# Edits to a minibinder against an LTD domain-containing protein

Our target was an LTD domain-containing protein from Paracoccaceae.

Target sequence: MATTAYSLVEDWIAQNRYTASGDTDIILSNTGARIVTWSLTDTNAKPQITVKQGHPVLPFQSRAMRLKDGERIWLAGENATASLGV

Starting binder sequence: SNAERMSKIELEHLKLLLPNLAKVAYEDKELAKMFLNTLKEHAKAHPGIAKALNKMDKIAEKVDASDSKKEILALIKEMQDIVAEKLKDYQ

Modelled complex:
């Protein structure tokens, strides 16, 4: 079990990507006042959508989700902060 | 257990977000209210920490009612203390 803090940018970058090893329940929390966006991919290639087209997590909100083995979750948002708990 | 793991994560996330909330809560009460209104749902999702979260929800009602920056900061500090104390159960 690990909690990782992220300082986000307005781009999908590998520094802000988590790859699930096995089917994994996670909690994604927006720890700040800016919108966090997330997107899922099956490979290390960046999402084909813009950051603004990603799924939003509003300020100070949380989202529980389950990642499949090998699934990547990408986090983004200009000047946003997030925490991912695994 | 998975439930204990998820409860610990919830507390760790609260530990991270509450200082940031304190920085903006006076100037943007609607933003603080968006967070504070979620505490009941979090308590339902995490029964093992529900007593702590319900305590925080009662404090959140006082934050919503207050127009004092000093009082709001003190109330959020009370929430931080509840989180820190409950995290000791997961050491």

All the structures and binding effects that follow were predicted by computation, and none was measured.

Round 1. We begin in the binder's first helix with E12R, which sharply decreased predicted affinity. The glutamate had formed a hydrogen bond with T3, on a strand of the target. With arginine there, the binder could no longer be placed reliably, so we have no new contacts to inspect. The edit reversed a charge and lengthened the side chain, and either change might have been a poor match for this spot. The starting design remained the parent sequence.

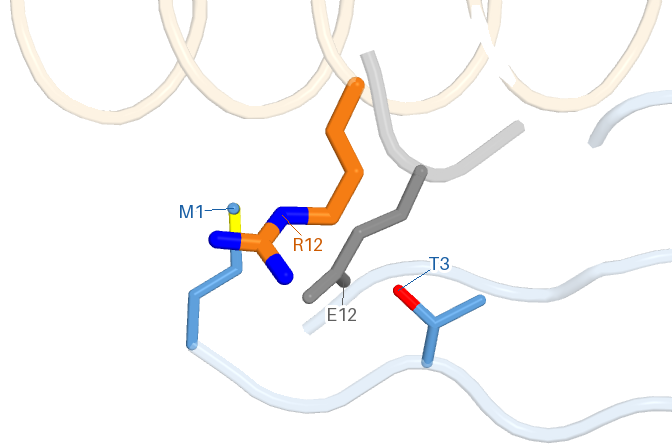
E12R beside target M1 and T3, with the old side chain in gray, the new one in orange and target residues in blue. Here and below, any dashes link polar atoms that lie close in one sampled model; the text counts only contacts that most of the models share.

Round 2. Further along the same helix came L17M, and predicted affinity increased greatly. Leucine had rested against T31 and F60 of the target, and methionine kept both partners. The differences lay around it: binder L16 now met target T31, and binder T38 formed a hydrogen bond to the backbone of target F60. Two hydrogen bonds disappeared, from binder N2 to target D25 and from the backbone of binder M34 to target Q61. Methionine is unbranched and more flexible than leucine, so it may have let both helices settle better around the target's aromatic ring. This variant became the parent sequence.

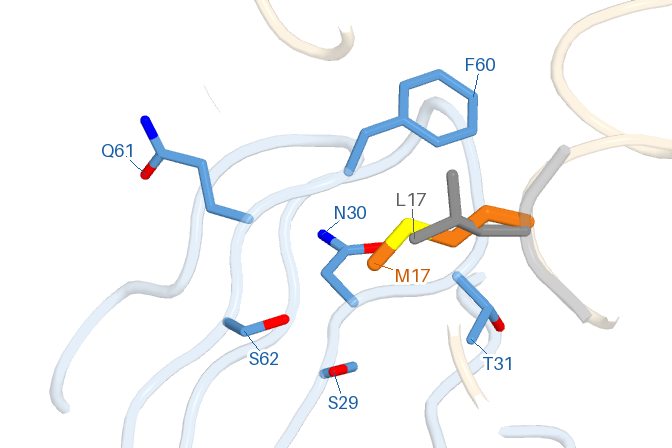
L17M among target S29, N30, T31, F60, Q61 and S62.

Round 3. E12Q left predicted affinity about where it was. Glutamine has nearly the shape of glutamate without the charge, and it made a hydrogen bond to the same target residue, T3. We can infer that the binder did not need a negative charge here, and that losing one was probably not the trouble with arginine. The edit was not carried forward.

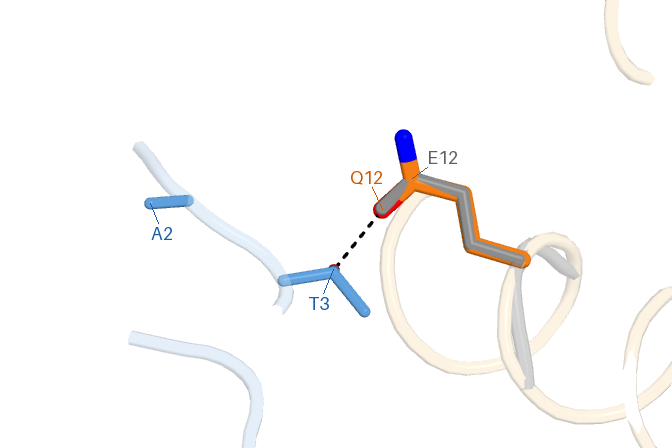
E12Q next to target A2 and T3.

Round 4. M17V was predicted to destabilize the complex severely. Methionine had lain against target T31 and F60, whereas the valine variant yielded no trustworthy bound arrangement. Notice that leucine, methionine and valine are all hydrophobic, yet they fared very differently. Valine is the shortest, and its branch next to the backbone is less comfortable in a helix, so reach and shape probably mattered. The parent sequence kept M17.

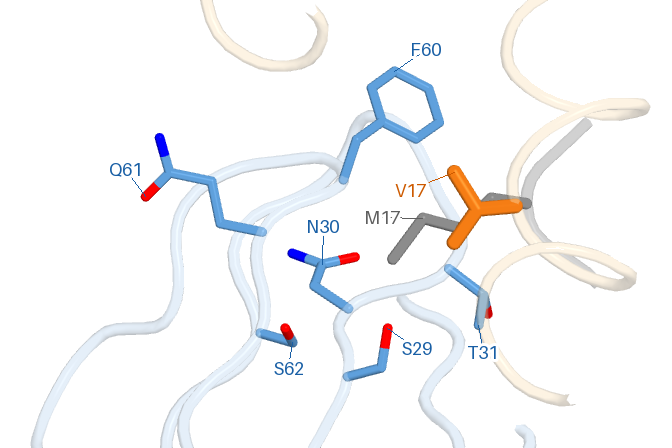
M17V with target T31, F60 and their neighbors.

Round 5. With D67K, in a loop of the binder, predicted affinity decreased steeply. Neither aspartate nor lysine made a lasting contact with the target. Even so, target F60 lost its packing with binder L21 and its backbone hydrogen bond with binder T38. Reversing the charge may have disturbed the loop and shifted the helices, but the contacts do not tell us how. D67 stayed.

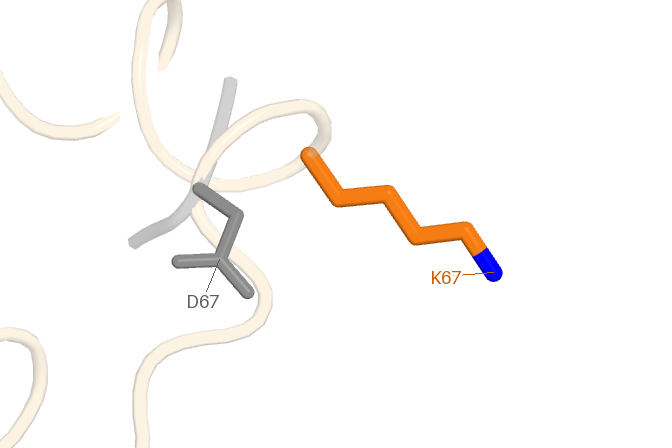
D67K, with the old binder laid onto the new pose and no target residue near enough to draw.

Round 6. Back in the first helix, E10V was predicted to stabilize the complex. Glutamate had only grazed target I27 and S62, and valine merely brushed I27, so its own contacts explain little. The larger change was at binder H13, which gained packing and a hydrogen bond with target T3, plus a hydrogen bond to the backbone of target G85. Meanwhile, binder L31 lost touch with target A33. One reading is that removing a charge beside the hydrophobic I27 let this stretch of helix sit more snugly. V10 joined M17 in the parent sequence.

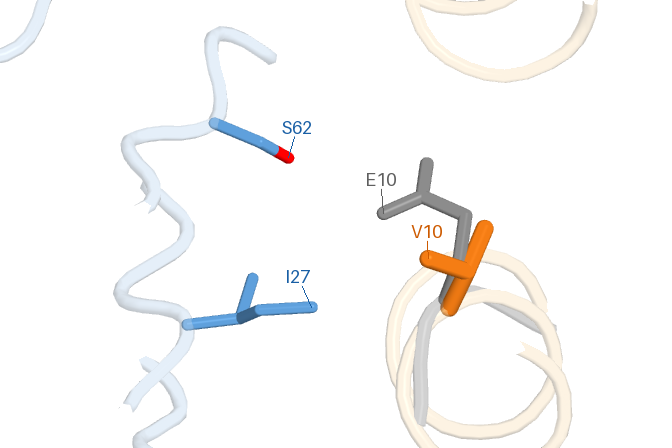
E10V near target I27 and S62.

Round 7. V24L made no appreciable difference to predicted affinity. Valine had leaned on target F60, while the longer leucine made only a glancing contact with target A33. Elsewhere, binder L31 regained target A33 and binder L16 lost target T31. These small gains and losses may have balanced out, and the parent sequence kept valine.

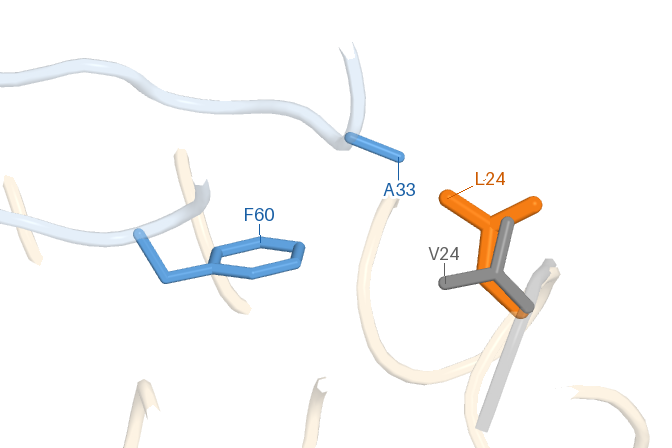
V24L with target A33 and F60.

Round 8. Near the binder's amino terminus, R5K was predicted neither to stabilize nor to destabilize the complex. In the parent sequence, arginine only skimmed target D25 and V86. Lysine kept the positive charge and lay more fully against V86, presumably through its hydrocarbon stem. That contact seems to have counted for little, and R5 was retained.

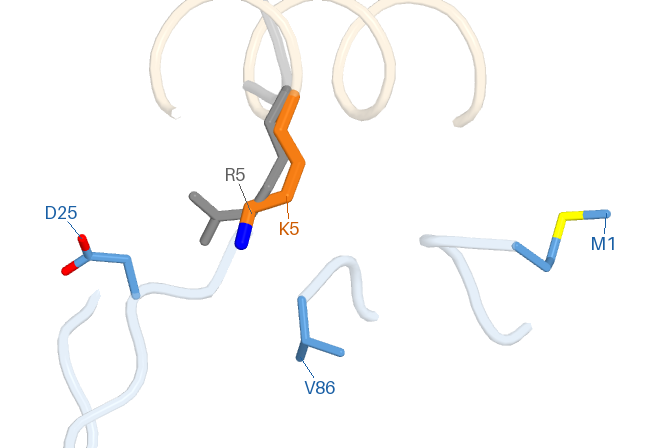
R5K alongside target M1, D25 and V86.

Round 9. Next was H13N, which decreased predicted affinity. Consider how much the histidine had been doing. It formed hydrogen bonds with target T3, S29, S83 and the backbone of G85, and it nestled against T3, I27, S29, S83 and L84. Asparagine preserved the bonds to the two serines but packed only against S29. The likely lesson is that a small amide could reproduce part of the polar chemistry, while the ring was better able to span this patch of target strands. Histidine stayed.

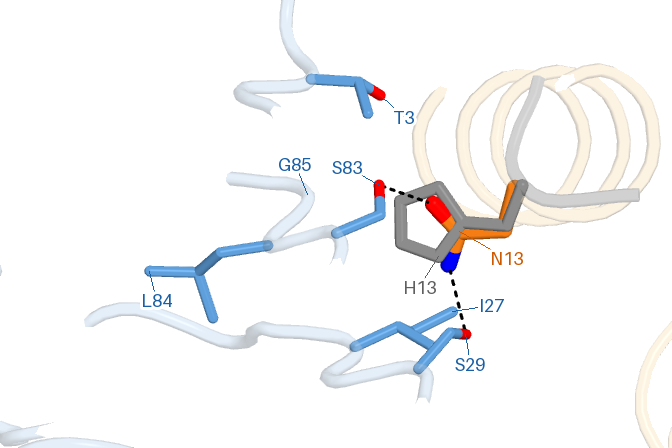
H13N amid target T3, I27, S29, S83, L84 and G85.

Round 10. E12Y brought no real change in predicted affinity. Glutamate had both packed against target T3 and formed a hydrogen bond with it, and tyrosine kept only the packing. Binder H13 lost its contacts with target T3 and its bond to the G85 backbone, while binder R5 settled against target V86. So position 12 could apparently accept bulk and do without its hydrogen bond, which points to positive charge as arginine's likelier problem. The result also cautions us against crediting the effect of E10V entirely to those extra H13 contacts. The parent sequence kept E12.

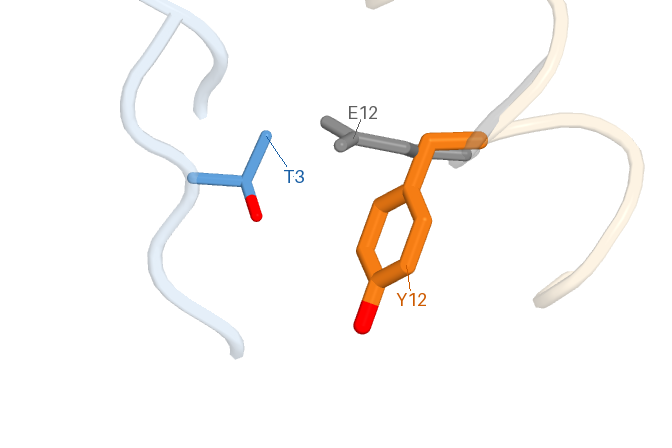
E12Y beside target T3.

Round 11. After L21F, predicted affinity was much the same. Leucine and phenylalanine each sat against target F60, and the other contacts were unchanged. Two aromatic rings can pair favorably, but here an aliphatic side chain seems to have covered the target's ring equally well. The edit was set aside.

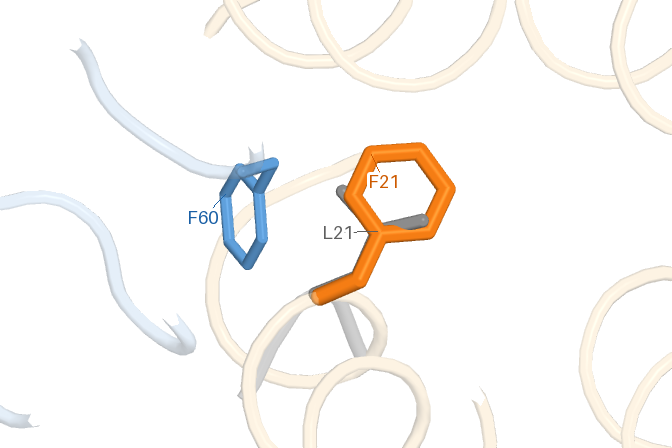
L21F next to target F60.

Round 12. P19K, also in the first helix, had essentially no effect on the predicted stability of the complex. Neither residue engaged the target consistently. Binder H13 lost its hydrogen bonds to target S83 and the G85 backbone, and binder F35 came away from target F60. Lysine generally suits a helix better than proline does, which might have offset those losses, though the contacts cannot establish that. P19 remained.

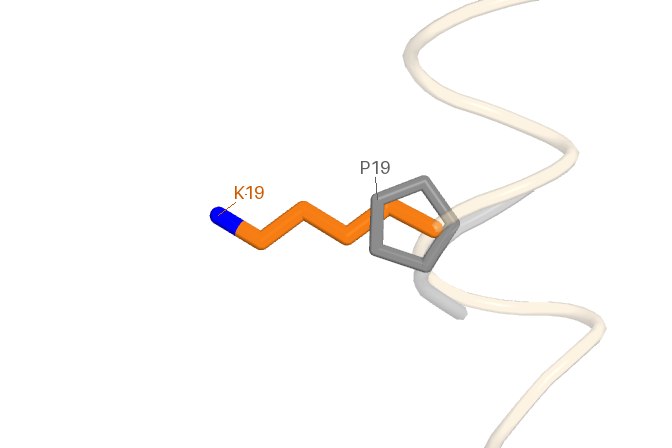
P19K, with no target residue close enough to be shown.

Round 13. With N2H, predicted affinity held steady. Asparagine had scarcely reached target D25, whereas histidine both packed against it and formed a hydrogen bond. At the same time, binder M6 lost its contact with D25. One contact may simply have replaced another, and a hydrogen bond near the end of a chain often gains little because water competes for it. The parent sequence was unchanged.

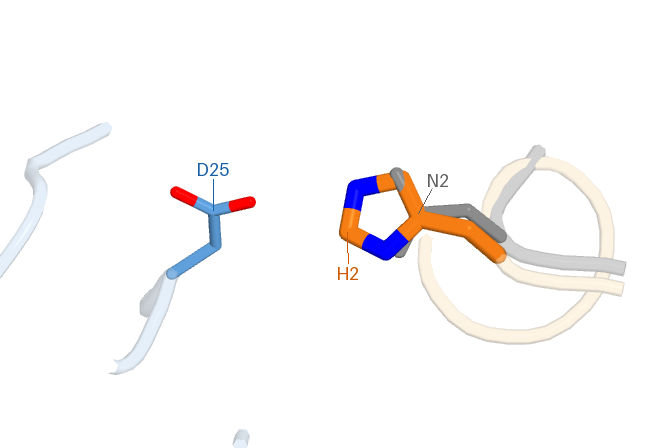
N2H beside target D25.

Round 14. K15P left the complex about as stable as before in the prediction. Neither lysine nor proline held a contact with the target, and no contact changed elsewhere. You might have expected a penalty, since proline lacks the backbone hydrogen that helps hold a helix together. The contacts do not explain why none appeared, and the edit was not kept.

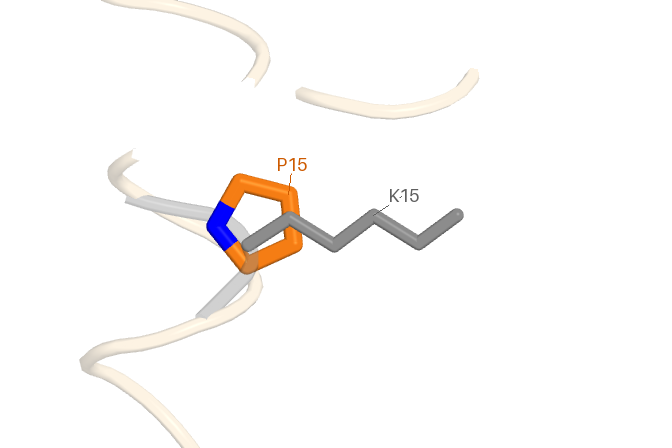
K15P, with no target residue within drawing distance.

Round 15. For N20S, predicted affinity was comparable to that of the parent sequence. Asparagine had formed a hydrogen bond to the backbone of target T31 and rested on target F60, and serine did both as well. Either small polar side chain could apparently reach the backbone of this target loop. N20 stayed in place.

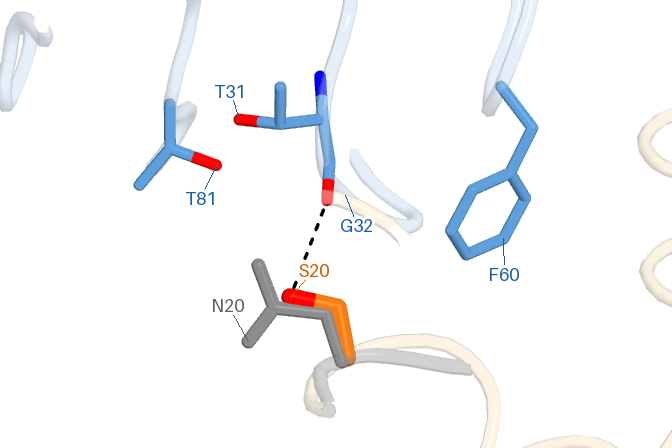
N20S with target T31, G32, F60 and T81.

Round 16. In the binder's second helix, T38L neither increased nor decreased predicted affinity appreciably. Threonine had formed a hydrogen bond to the backbone of target F60. Leucine, which has no hydroxyl, lay against target Q61 and S62 instead. The backbone of binder M34 regained its bond to target Q61, while binder H42 lost one to target S62. This looked like a roughly even exchange, and the parent sequence kept threonine.

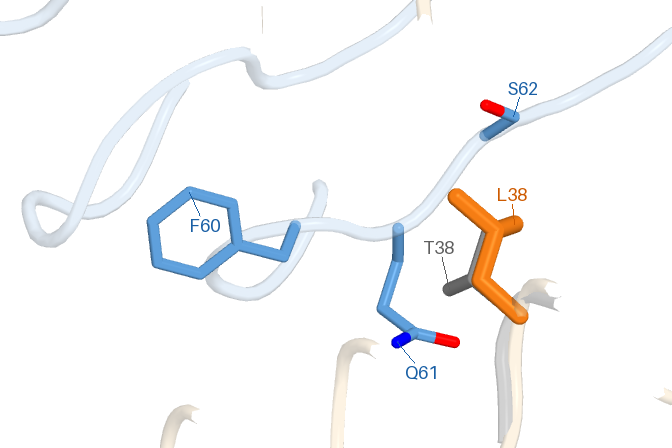
T38L near target F60, Q61 and S62.

The best design overall was therefore E10V/L17M, the parent sequence since round 6, with a predicted affinity far above that of the starting binder.

Final binder sequence: SNAERMSKIVLEHLKLMLPNLAKVAYEDKELAKMFLNTLKEHAKAHPGIAKALNKMDKIAEKVDASDSKKEILALIKEMQDIVAEKLKDYQ

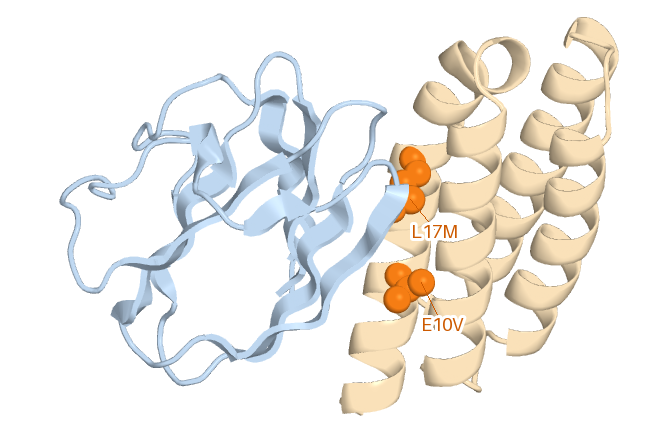
The whole final complex, with the target in pale blue, the binder in pale orange and the E10V/L17M side chains as orange spheres.

So what does this target want from a binder? The predictions favored an interface built around two patches. On the target strands bearing I27, S29, S83 and G85, they preferred histidine to asparagine at binder position 13, probably because its ring offered both hydrogen bonds and broad packing. Binder M6 and I9 supplied hydrophobic contacts alongside it, and valine was favored over glutamate at position 10.

Around target T31 and F60, the predictions favored a long, flexible hydrophobic side chain at binder position 17, with methionine well ahead of leucine and valine. Binder L21, V24, L31 and F35 completed the nonpolar surroundings of F60, and a small polar residue at position 20 bonded to the target backbone. Extra bulk at binder position 21 or 24 brought no predicted gain, nor did new contacts at 2, 5 or 38.

The predictions argued against shortening binder H13 or M17, and against arginine at position 12, although glutamate, glutamine and tyrosine were all accepted there. They also disfavored D67K in the binder's loop, a reminder that a residue can matter without steadily touching the target.